Substitutions in a minibinder against a HicB family antitoxin

The target was a HicB family antitoxin from a type II toxin-antitoxin system of Fructilactobacillus, possibly a single domain of it. The site spanned several strands, an adjoining helical surface and loops rich in acidic residues. All structures, and every change in binding, came from prediction and not from experiment.

Target sequence: MAEKILVYPVILKQEAHDVFVTIPDIDGGYTQGDNVEDAIRMAQDAMGNLLEDVDGKDYPQASNPNDLKLQDDENLVYVAINIDDFKRRYSKTVRTNVTIPKALKEKAKQEHINLSRVLTDALYEVMR

Starting minibinder, 75 residues: MVEEYLREEREAAARGDKEAAFEVVRRWRRDSREEYERLSPEEREEFEEEYRRARRRFLRERREWLKRFAEEEAQ

In silico complex, binder last:
């Protein structure tokens, strides 16, 4: 089954020390980033958090960028999010204990691998 | 501290004052940056983690308020 990718126009406003983010098509769609890269990540977070429990046909329609009026200090970018992936990663979590070979755990730690994320992804793959 | 900003944002949103709500978020970021600048390098790493959690909390709380407001308008 294909995963749902959502794309919205996002307005970035450079301010003295950070970037203000608005997402015109999403109610409550505003946040901030430290810079443009962080602002884009924060826009993705906002889209995910605000739309997480919206039913699949009820997602807001994306505006035509030509209908959006930008001030001189504003830039428009399209920001995409895989909403199904977001829902899997940020649903309620519980603590669980697992036992894995010592050498594997040590190598994963050396490589800075997030064990919880890897376990979660593997479970979703197995249960497809 | 985050709680006070959340209350102020909620109150602005409840009266439909989007500009006031935006300004609460801007003020929170500005105050957070000023606090960060006063911290030692060792303290900054933990502060950054708490700051990221707070950003997500703002979004999650806002989602719940907006759902509540929409339900009240439909009545």
């Amino acid at each position: 089954m294909a995963e749902k990718i959502l794309v919205y126009p996002v307005i970035l406003k450079q301010e003295a020390h950070d970037v203000f983010v608005t997402i015109p098509d999403i109610d409550g769609g505003y946040t901030q980033g430290d810079n443009v890269e962080d602002a884009i990540r924060m826009a993705q977070d906002a889209m995910g958090n605000l739309l997480e429990d919206v039913d699949g046909k009820d997602y807001p329609q994306a505006s035509n960028p030509n209908d959006l009026k930008l001030q001189d200090d504003e830039n428009l970018v399209y920001v995409a999010i895989n909403i199904d992936d977001f829902k899997r990663r940020y649903s309620k979590t519980v603590r669980t204990n697992v036992t894995i070979p010592k050498a594997l755990k040590e190598k994963a730690k050396q490589e800075h691998i997030n064990l919880s994320r890897v376990l979660t992804d593997a479970l979703y793959e197995v249960m497809r | 501290m985050v709680e006070e900003y959340l209350r102020e944002e909620r109150e602005a949103a409840a009266r439909g004052d989007k500009e006031a709500a935006f300004e609460v978020v801007r003020r929170w970021r500005r105050d957070s940056r000023e606090e960060y600048e006063r911290l030692s390098p060792e303290e900054r790493e933990e502060f950054e983690e708490e700051y990221r959690r707070a950003r997500r909390r703002f979004l999650r709380e806002r989602r719940e308020w907006l759902k509540r407001f929409a339900e009240e308008e439909a009545q």

Binder helix 2 lay across the strands, meeting target E15, F20, Y30 and Q32. Helix 3 ran past target M42, A46, N49 and D53 and reached the backbone of target G28 and Y30. Each mutant was built on, and compared with, the best design so far, called the reference.

The first mutant, A to V at position 21 with L to Q at 59, was predicted to bind far more weakly than the reference. Binder L59 had rested against target D45, A46 and N49. The glutamine kept A46 but hydrogen bonded to the backbone of target G28 and Y30, while the valine found no lasting partner. The binder shifted, and its E9 lost target Y30. The new hydrogen bonds apparently did not repay that rearrangement.

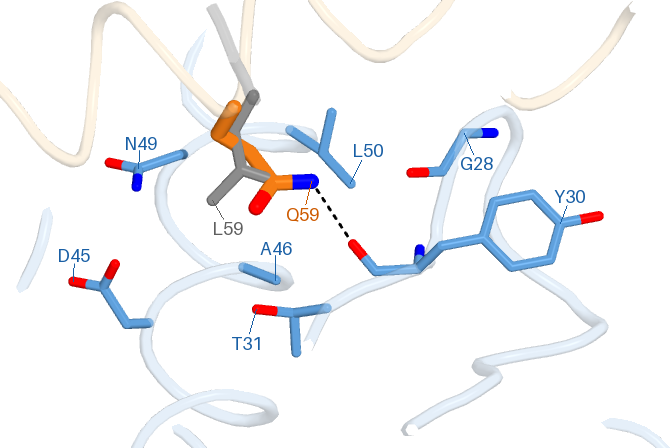
L to Q at 59 near target G28, Y30, A46 and N49, with the old side chain gray, the new one orange and target residues blue. Each close-up shows one of several predicted models, with close polar atoms joined by dashes; only those that persist from model to model count as bonds in the text.

With A to F at position 21, R to L at 26, R to I at 33 and R to S at 62, predicted binding was greatly diminished. The mutant could not be placed reliably. Binder R26 and R33 had formed salt bridges to target E15 and D18, and R62 had bonded to the target backbone, so stripping arginines from opposite an acidic surface was a plausible cause.

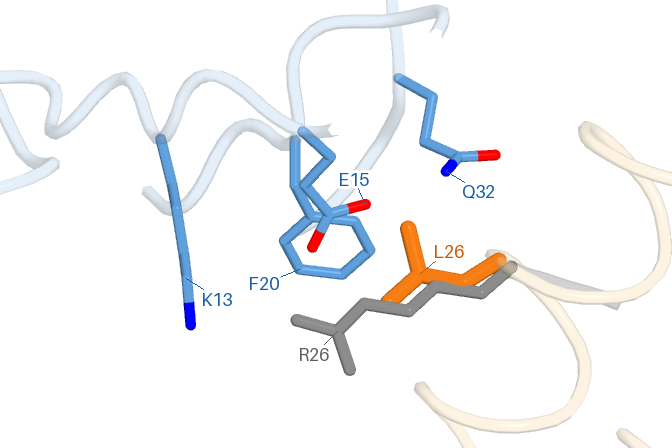
R to L at 26, overlaid on the earlier pose, near target K13, E15 and F20.

For modelled binding, A to I at position 21, R to H at 60, R to I at 62 and K to Y at 67 were together highly detrimental. Again no trustworthy pose emerged. The outgoing basic residues had engaged target N49, G28, Y30 and D53, and an isoleucine side chain could not have supplied the hydrogen bonds of binder R62.

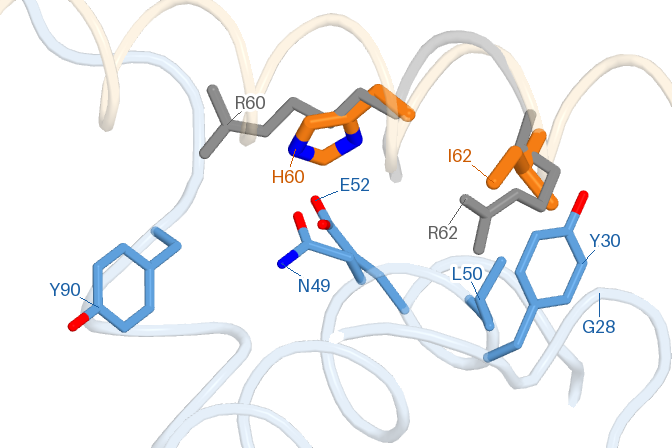
R to I at 62 and R to H at 60, overlaid on the earlier pose, near target G28, Y30 and N49.

F to Q at position 22 with R to Q at 60 strengthened predicted binding, and this mutant became the reference. Binder Q22 still lay against target F20 and Y30 but no longer reached target T22. At 60, a hydrogen bond to target N49 dwindled to a glancing touch. Binder R29 picked up target G33, but the contacts did not really explain the gain.

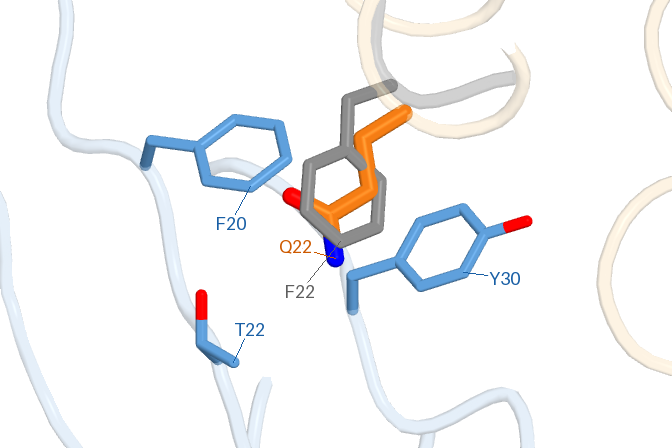
F to Q at 22 beside target F20, T22 and Y30.

Between the reference and a mutant with E to L at position 9, L to Y at 59, E to Q at 64 and K to M at 67, the better predicted binder was the reference, by far. Position 9 lost its hydrogen bond to target Y30, and 67 exchanged a salt bridge to target D53 for contact with G28 and Y30. The new tyrosine touched target A46 and N49, but the binder moved, taking its Q22 and V25 off target Y30. No single substitution could be blamed.

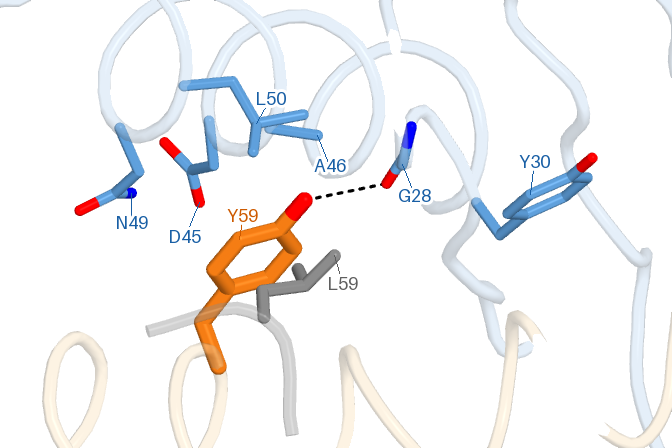
L to Y at 59 near target A46, N49 and L50.

A to G at position 21, Q to K at 22, R to K at 29 and R to M at 62 gave much weaker computed binding than the reference. The lysines preserved much of what had been there, including contact with target F20 and Y30 and a salt bridge to D34. The methionine, however, lost the hold on target G28 and Y30 altogether, making position 62 the likeliest cause.

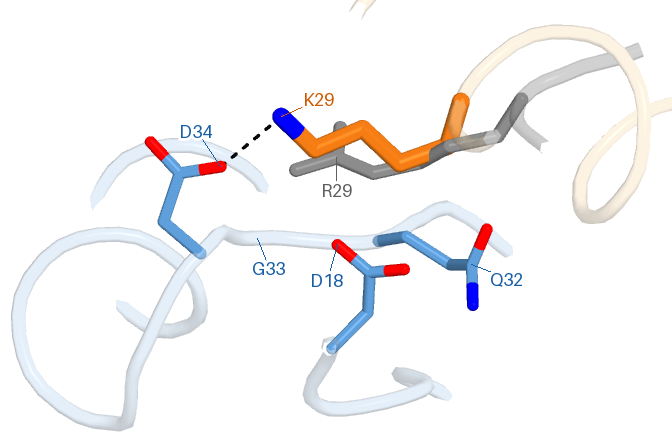
R to K at 29 near target D18, Q32 and D34.

In the presence of A to I at position 21 and R to F at 29, predicted binding was enhanced, and both were carried forward. The isoleucine settled against target Y30, which alanine had only grazed. The phenylalanine gave up salt bridges but lay over target D18, Q32, G33 and D34, while binder R33 took up pairing with that D34. Binder V25 also gained target F20 and T31. Better nonpolar packing probably outweighed the lost polar contacts, which included hydrogen bonds to the target Y30 side chain.

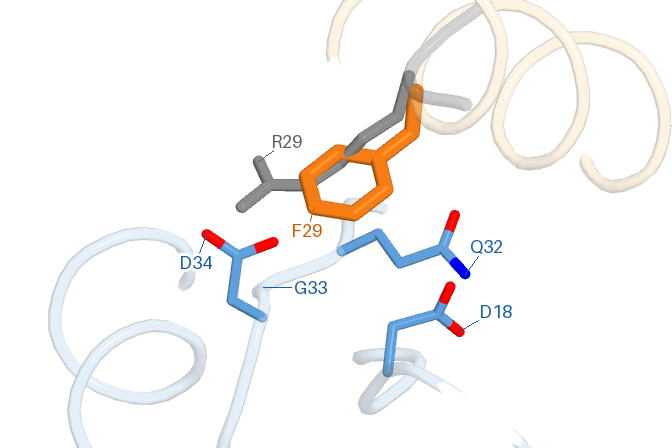
R to F at 29, with the old binder overlaid on the new pose, near target D18, Q32, G33 and D34.

V to E at position 25 with E to D at 49 was severely detrimental to predicted binding. Binder position 49 made no lasting contact in either form. Binder V25 had sat against target F20 and T31, whereas the glutamate merely brushed Y30 and Q32, and the pose changed. A carboxylate was presumably hard to bury on this patch.

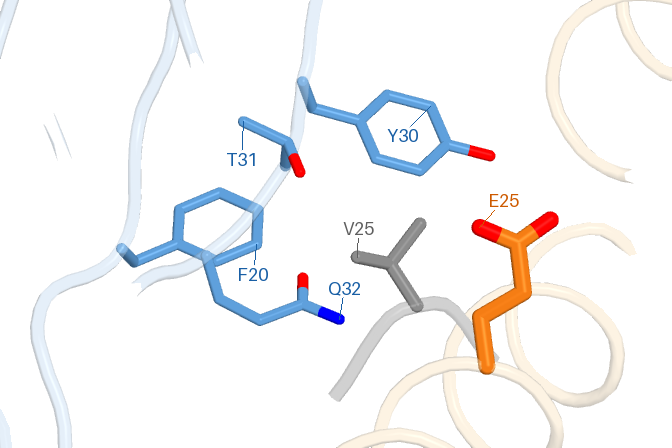
V to E at 25 near target F20, Y30, T31 and Q32.

R to D at position 55 with R to V at 62 sharply weakened modelled binding. Binder R55 had leaned on target M42 and paired with D45, so aspartate both shortened the side chain and reversed a complementary charge. The valine lost the backbone bonds to target G28 and Y30, and the binder slid out of position. Either loss could have mattered.

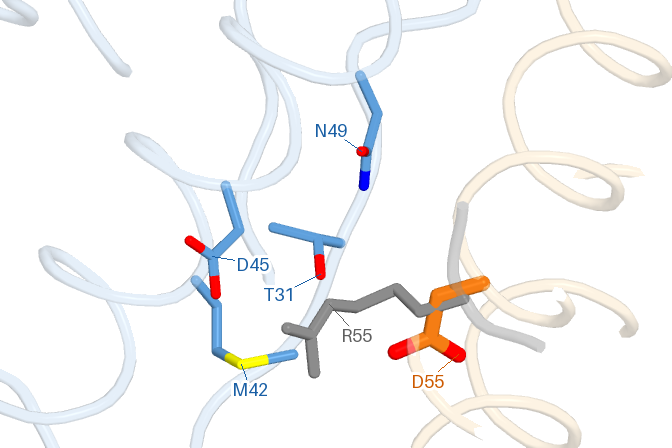
R to D at 55 near target M42, D45 and N49.

Of the reference and a mutant with Q to S at position 22, R to H at 26, E to P at 42 and R to S at 63, the prediction strongly preferred the reference. The mutant had no dependable placement. The arginines had paired with target E15 and D53, and although binder E42 lay outside the interface, proline there may have disrupted helix 3.

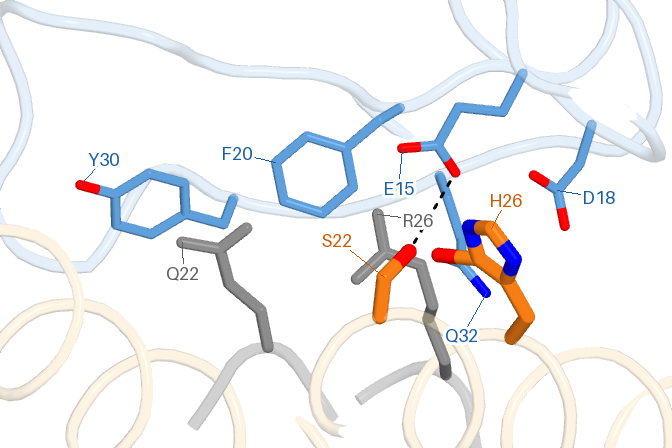
R to H at 26 and Q to S at 22 near target E15, F20 and Y30.

The mutant with E to Q at position 42, L to Y at 59, R to N at 62 and R to M at 63 was computed to bind far more weakly than the reference. The tyrosine gained a hydrogen bond to target T31, and binder position 42 stayed out of contact. But 62 lost its bonds to the target backbone, and 63 lost both a backbone bond to target L50 and a salt bridge to D53. Those losses may have masked any benefit from the tyrosine.

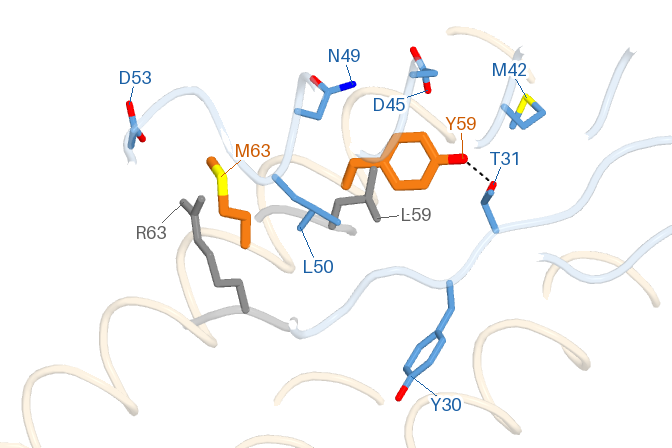
L to Y at 59 and R to M at 63 near target T31, N49, L50 and D53.

With Q to H at position 60 and L to N at 66, binding appeared diminished in the prediction. The histidine still hydrogen bonded to target N49 and E52, and the asparagine added a bond to the backbone of target D27. Binder R56 lost its packing against target N49, but the contacts offered no clear explanation.

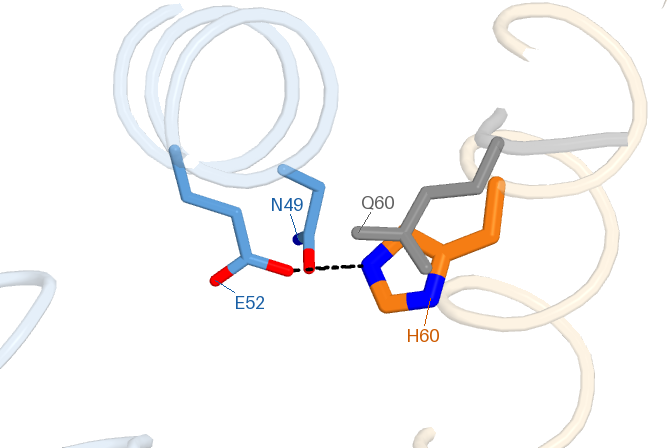
Q to H at 60 beside target N49 and E52.

For predicted binding, K to D at position 18, R to E at 26, E to K at 45 and E to A at 50 were strongly detrimental. No reliable complex emerged. Binder positions 45 and 50 had made no steady contact, but K18 and R26 had paired with target D27 and E15. Reversing those charges probably turned attraction into repulsion.

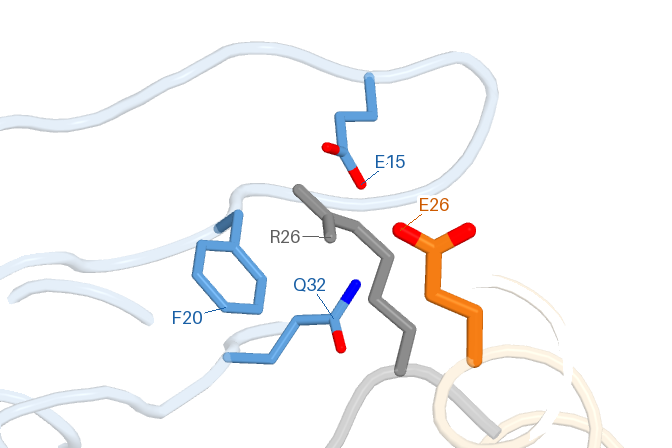
R to E at 26, overlaid on the earlier pose, near target E15, F20 and Q32.

E to D at position 9, R to K at 33, L to Y at 59 and Q to K at 60 strengthened computed binding, and all four entered the reference. The tyrosine kept leucine's contacts with target A46, N49 and L50, extended to D45 and hydrogen bonded to T31. Binder K60 retained the backbone bond to target N49 and formed salt bridges to E52 and D53. Binder K33 held target D34, and position 9 remained uninvolved. Tyrosine at 59 had appeared in two much poorer mutants, so its value seemed to depend on its company, here an intact set of basic neighbours.

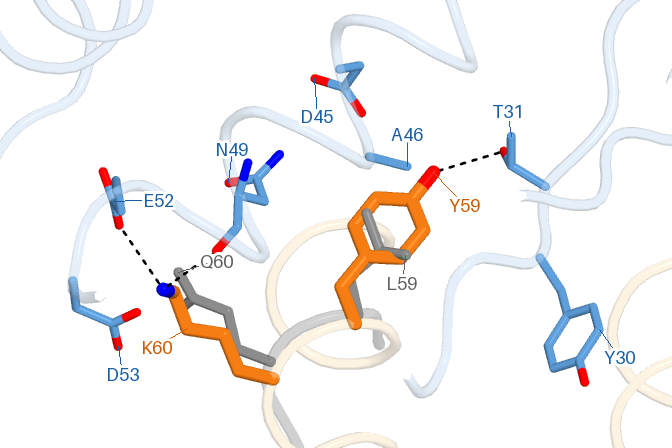
L to Y at 59 and Q to K at 60 near target T31, N49, E52 and D53.

Between this reference and a mutant with K to P at position 18, R to K at 26, R to Q at 30 and K to Q at 33, the better predicted binder was the reference. Binder K26 kept the salt bridge to target E15, and positions 18 and 30 remained marginal. At 33, the salt bridge to target D34 became a hydrogen bond, and binder F29 moved off target T31 and M42 toward G33 and D34. Those changes, or proline in helix 2, might have been responsible.

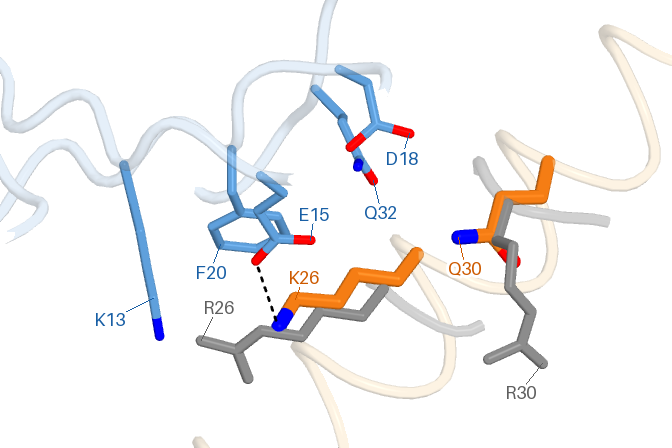
R to K at 26 and R to Q at 30 near target E15, D18, F20 and Q32.

F to R at position 29 with K to R at 60 gave far weaker predicted binding than the reference. Both restored starting residues. Binder R29 made salt bridges to target D34 and D38, but V25 came away from target F20 and Y30, and binder R60 paired with target E52 but not D53. The added ion pairs seemed a poor exchange for helix 2's seat on the aromatic patch.

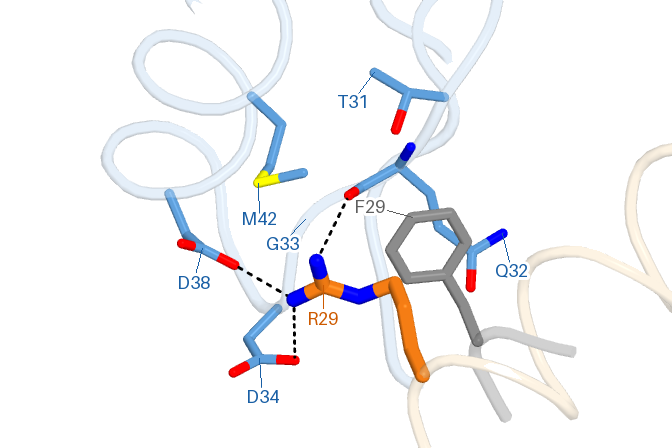
F to R at 29 near target Q32, D34, D38 and M42.

In the presence of I to M at position 21, V to I at 25, R to H at 52 and Y to G at 59, modelled binding fell steeply. Positions 25 and 52 kept their partners, but the methionine lost target Y30, and glycine gave up nearly everything the tyrosine had touched. The binder shifted, plausibly because glycine left a gap and loosened helix 3.

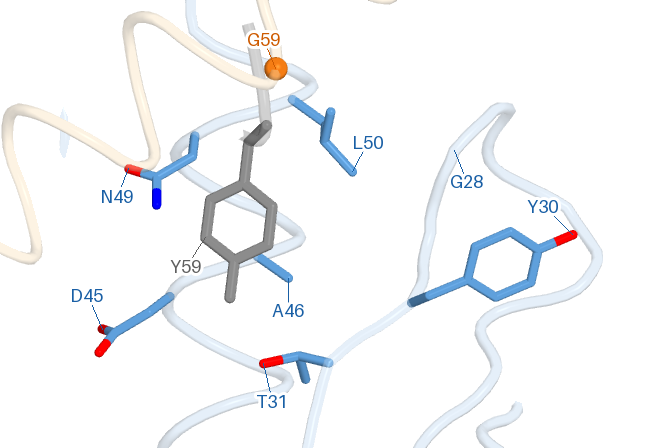
Y to G at 59 near target T31, D45, A46, N49 and L50.

R to W at position 30 with K to L at 60 was highly detrimental to predicted binding. Position 30 had hardly touched the target, and tryptophan found no stable partner. Leucine lost the backbone bond to target N49 and the salt bridges to E52 and D53, which was the more likely source of the decline.

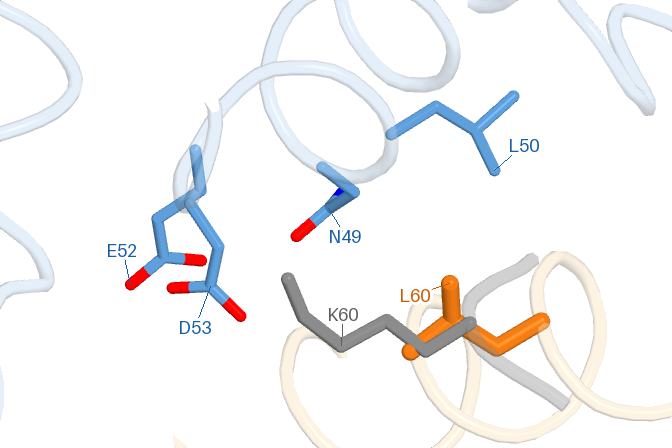
K to L at 60 near target N49, L50, E52 and D53.

The best design overall was therefore the fourteenth mutant, predicted to bind far better than the start. It carried E to D at position 9, A to I at 21, F to Q at 22, R to F at 29, R to K at 33, L to Y at 59 and R to K at 60.

Final sequence: MVEEYLREDREAAARGDKEAIQEVVRRWFRDSKEEYERLSPEEREEFEEEYRRARRRFYKERREWLKRFAEEEAQ

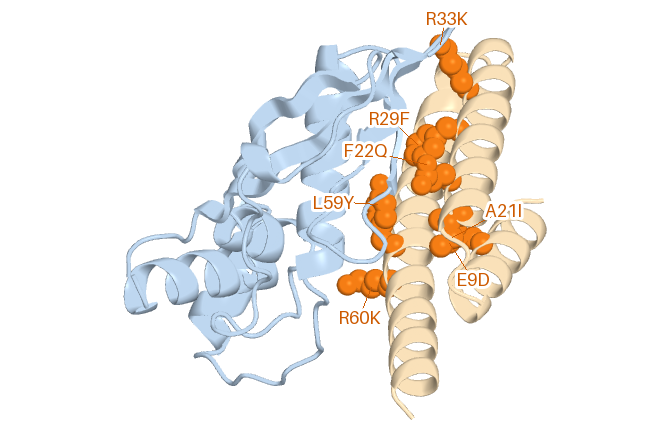
The final complex, with the target pale blue, the binder pale orange and side chains that differ from the start as orange spheres.

On helix 2, the predictions favored a largely nonpolar face: isoleucine at 21 and valine at 25, alongside glutamine at 22, over target F20 and Y30, and phenylalanine at 29 against target T31, Q32 and M42. On helix 3 they favored tyrosine at 59, spanning target T31 and the helical surface, provided its basic neighbours remained. Around this core they preferred positive side chains, with binder R26 facing target E15, K33 facing D34, R55 facing D45, and R56, K60 and R63 facing the E52 and D53 loop. Binder R62 held the backbone of target G28 and Y30, and every mutant lacking it fared far worse.

The predictions disfavored acids at binder positions 25, 26 and 55, glycine or glutamine at 59, leucine at 60, prolines within the helices, and new polar contacts bought at the cost of packing on target Y30. Because the substitutions always came in groups, each of these single-position preferences remained an inference.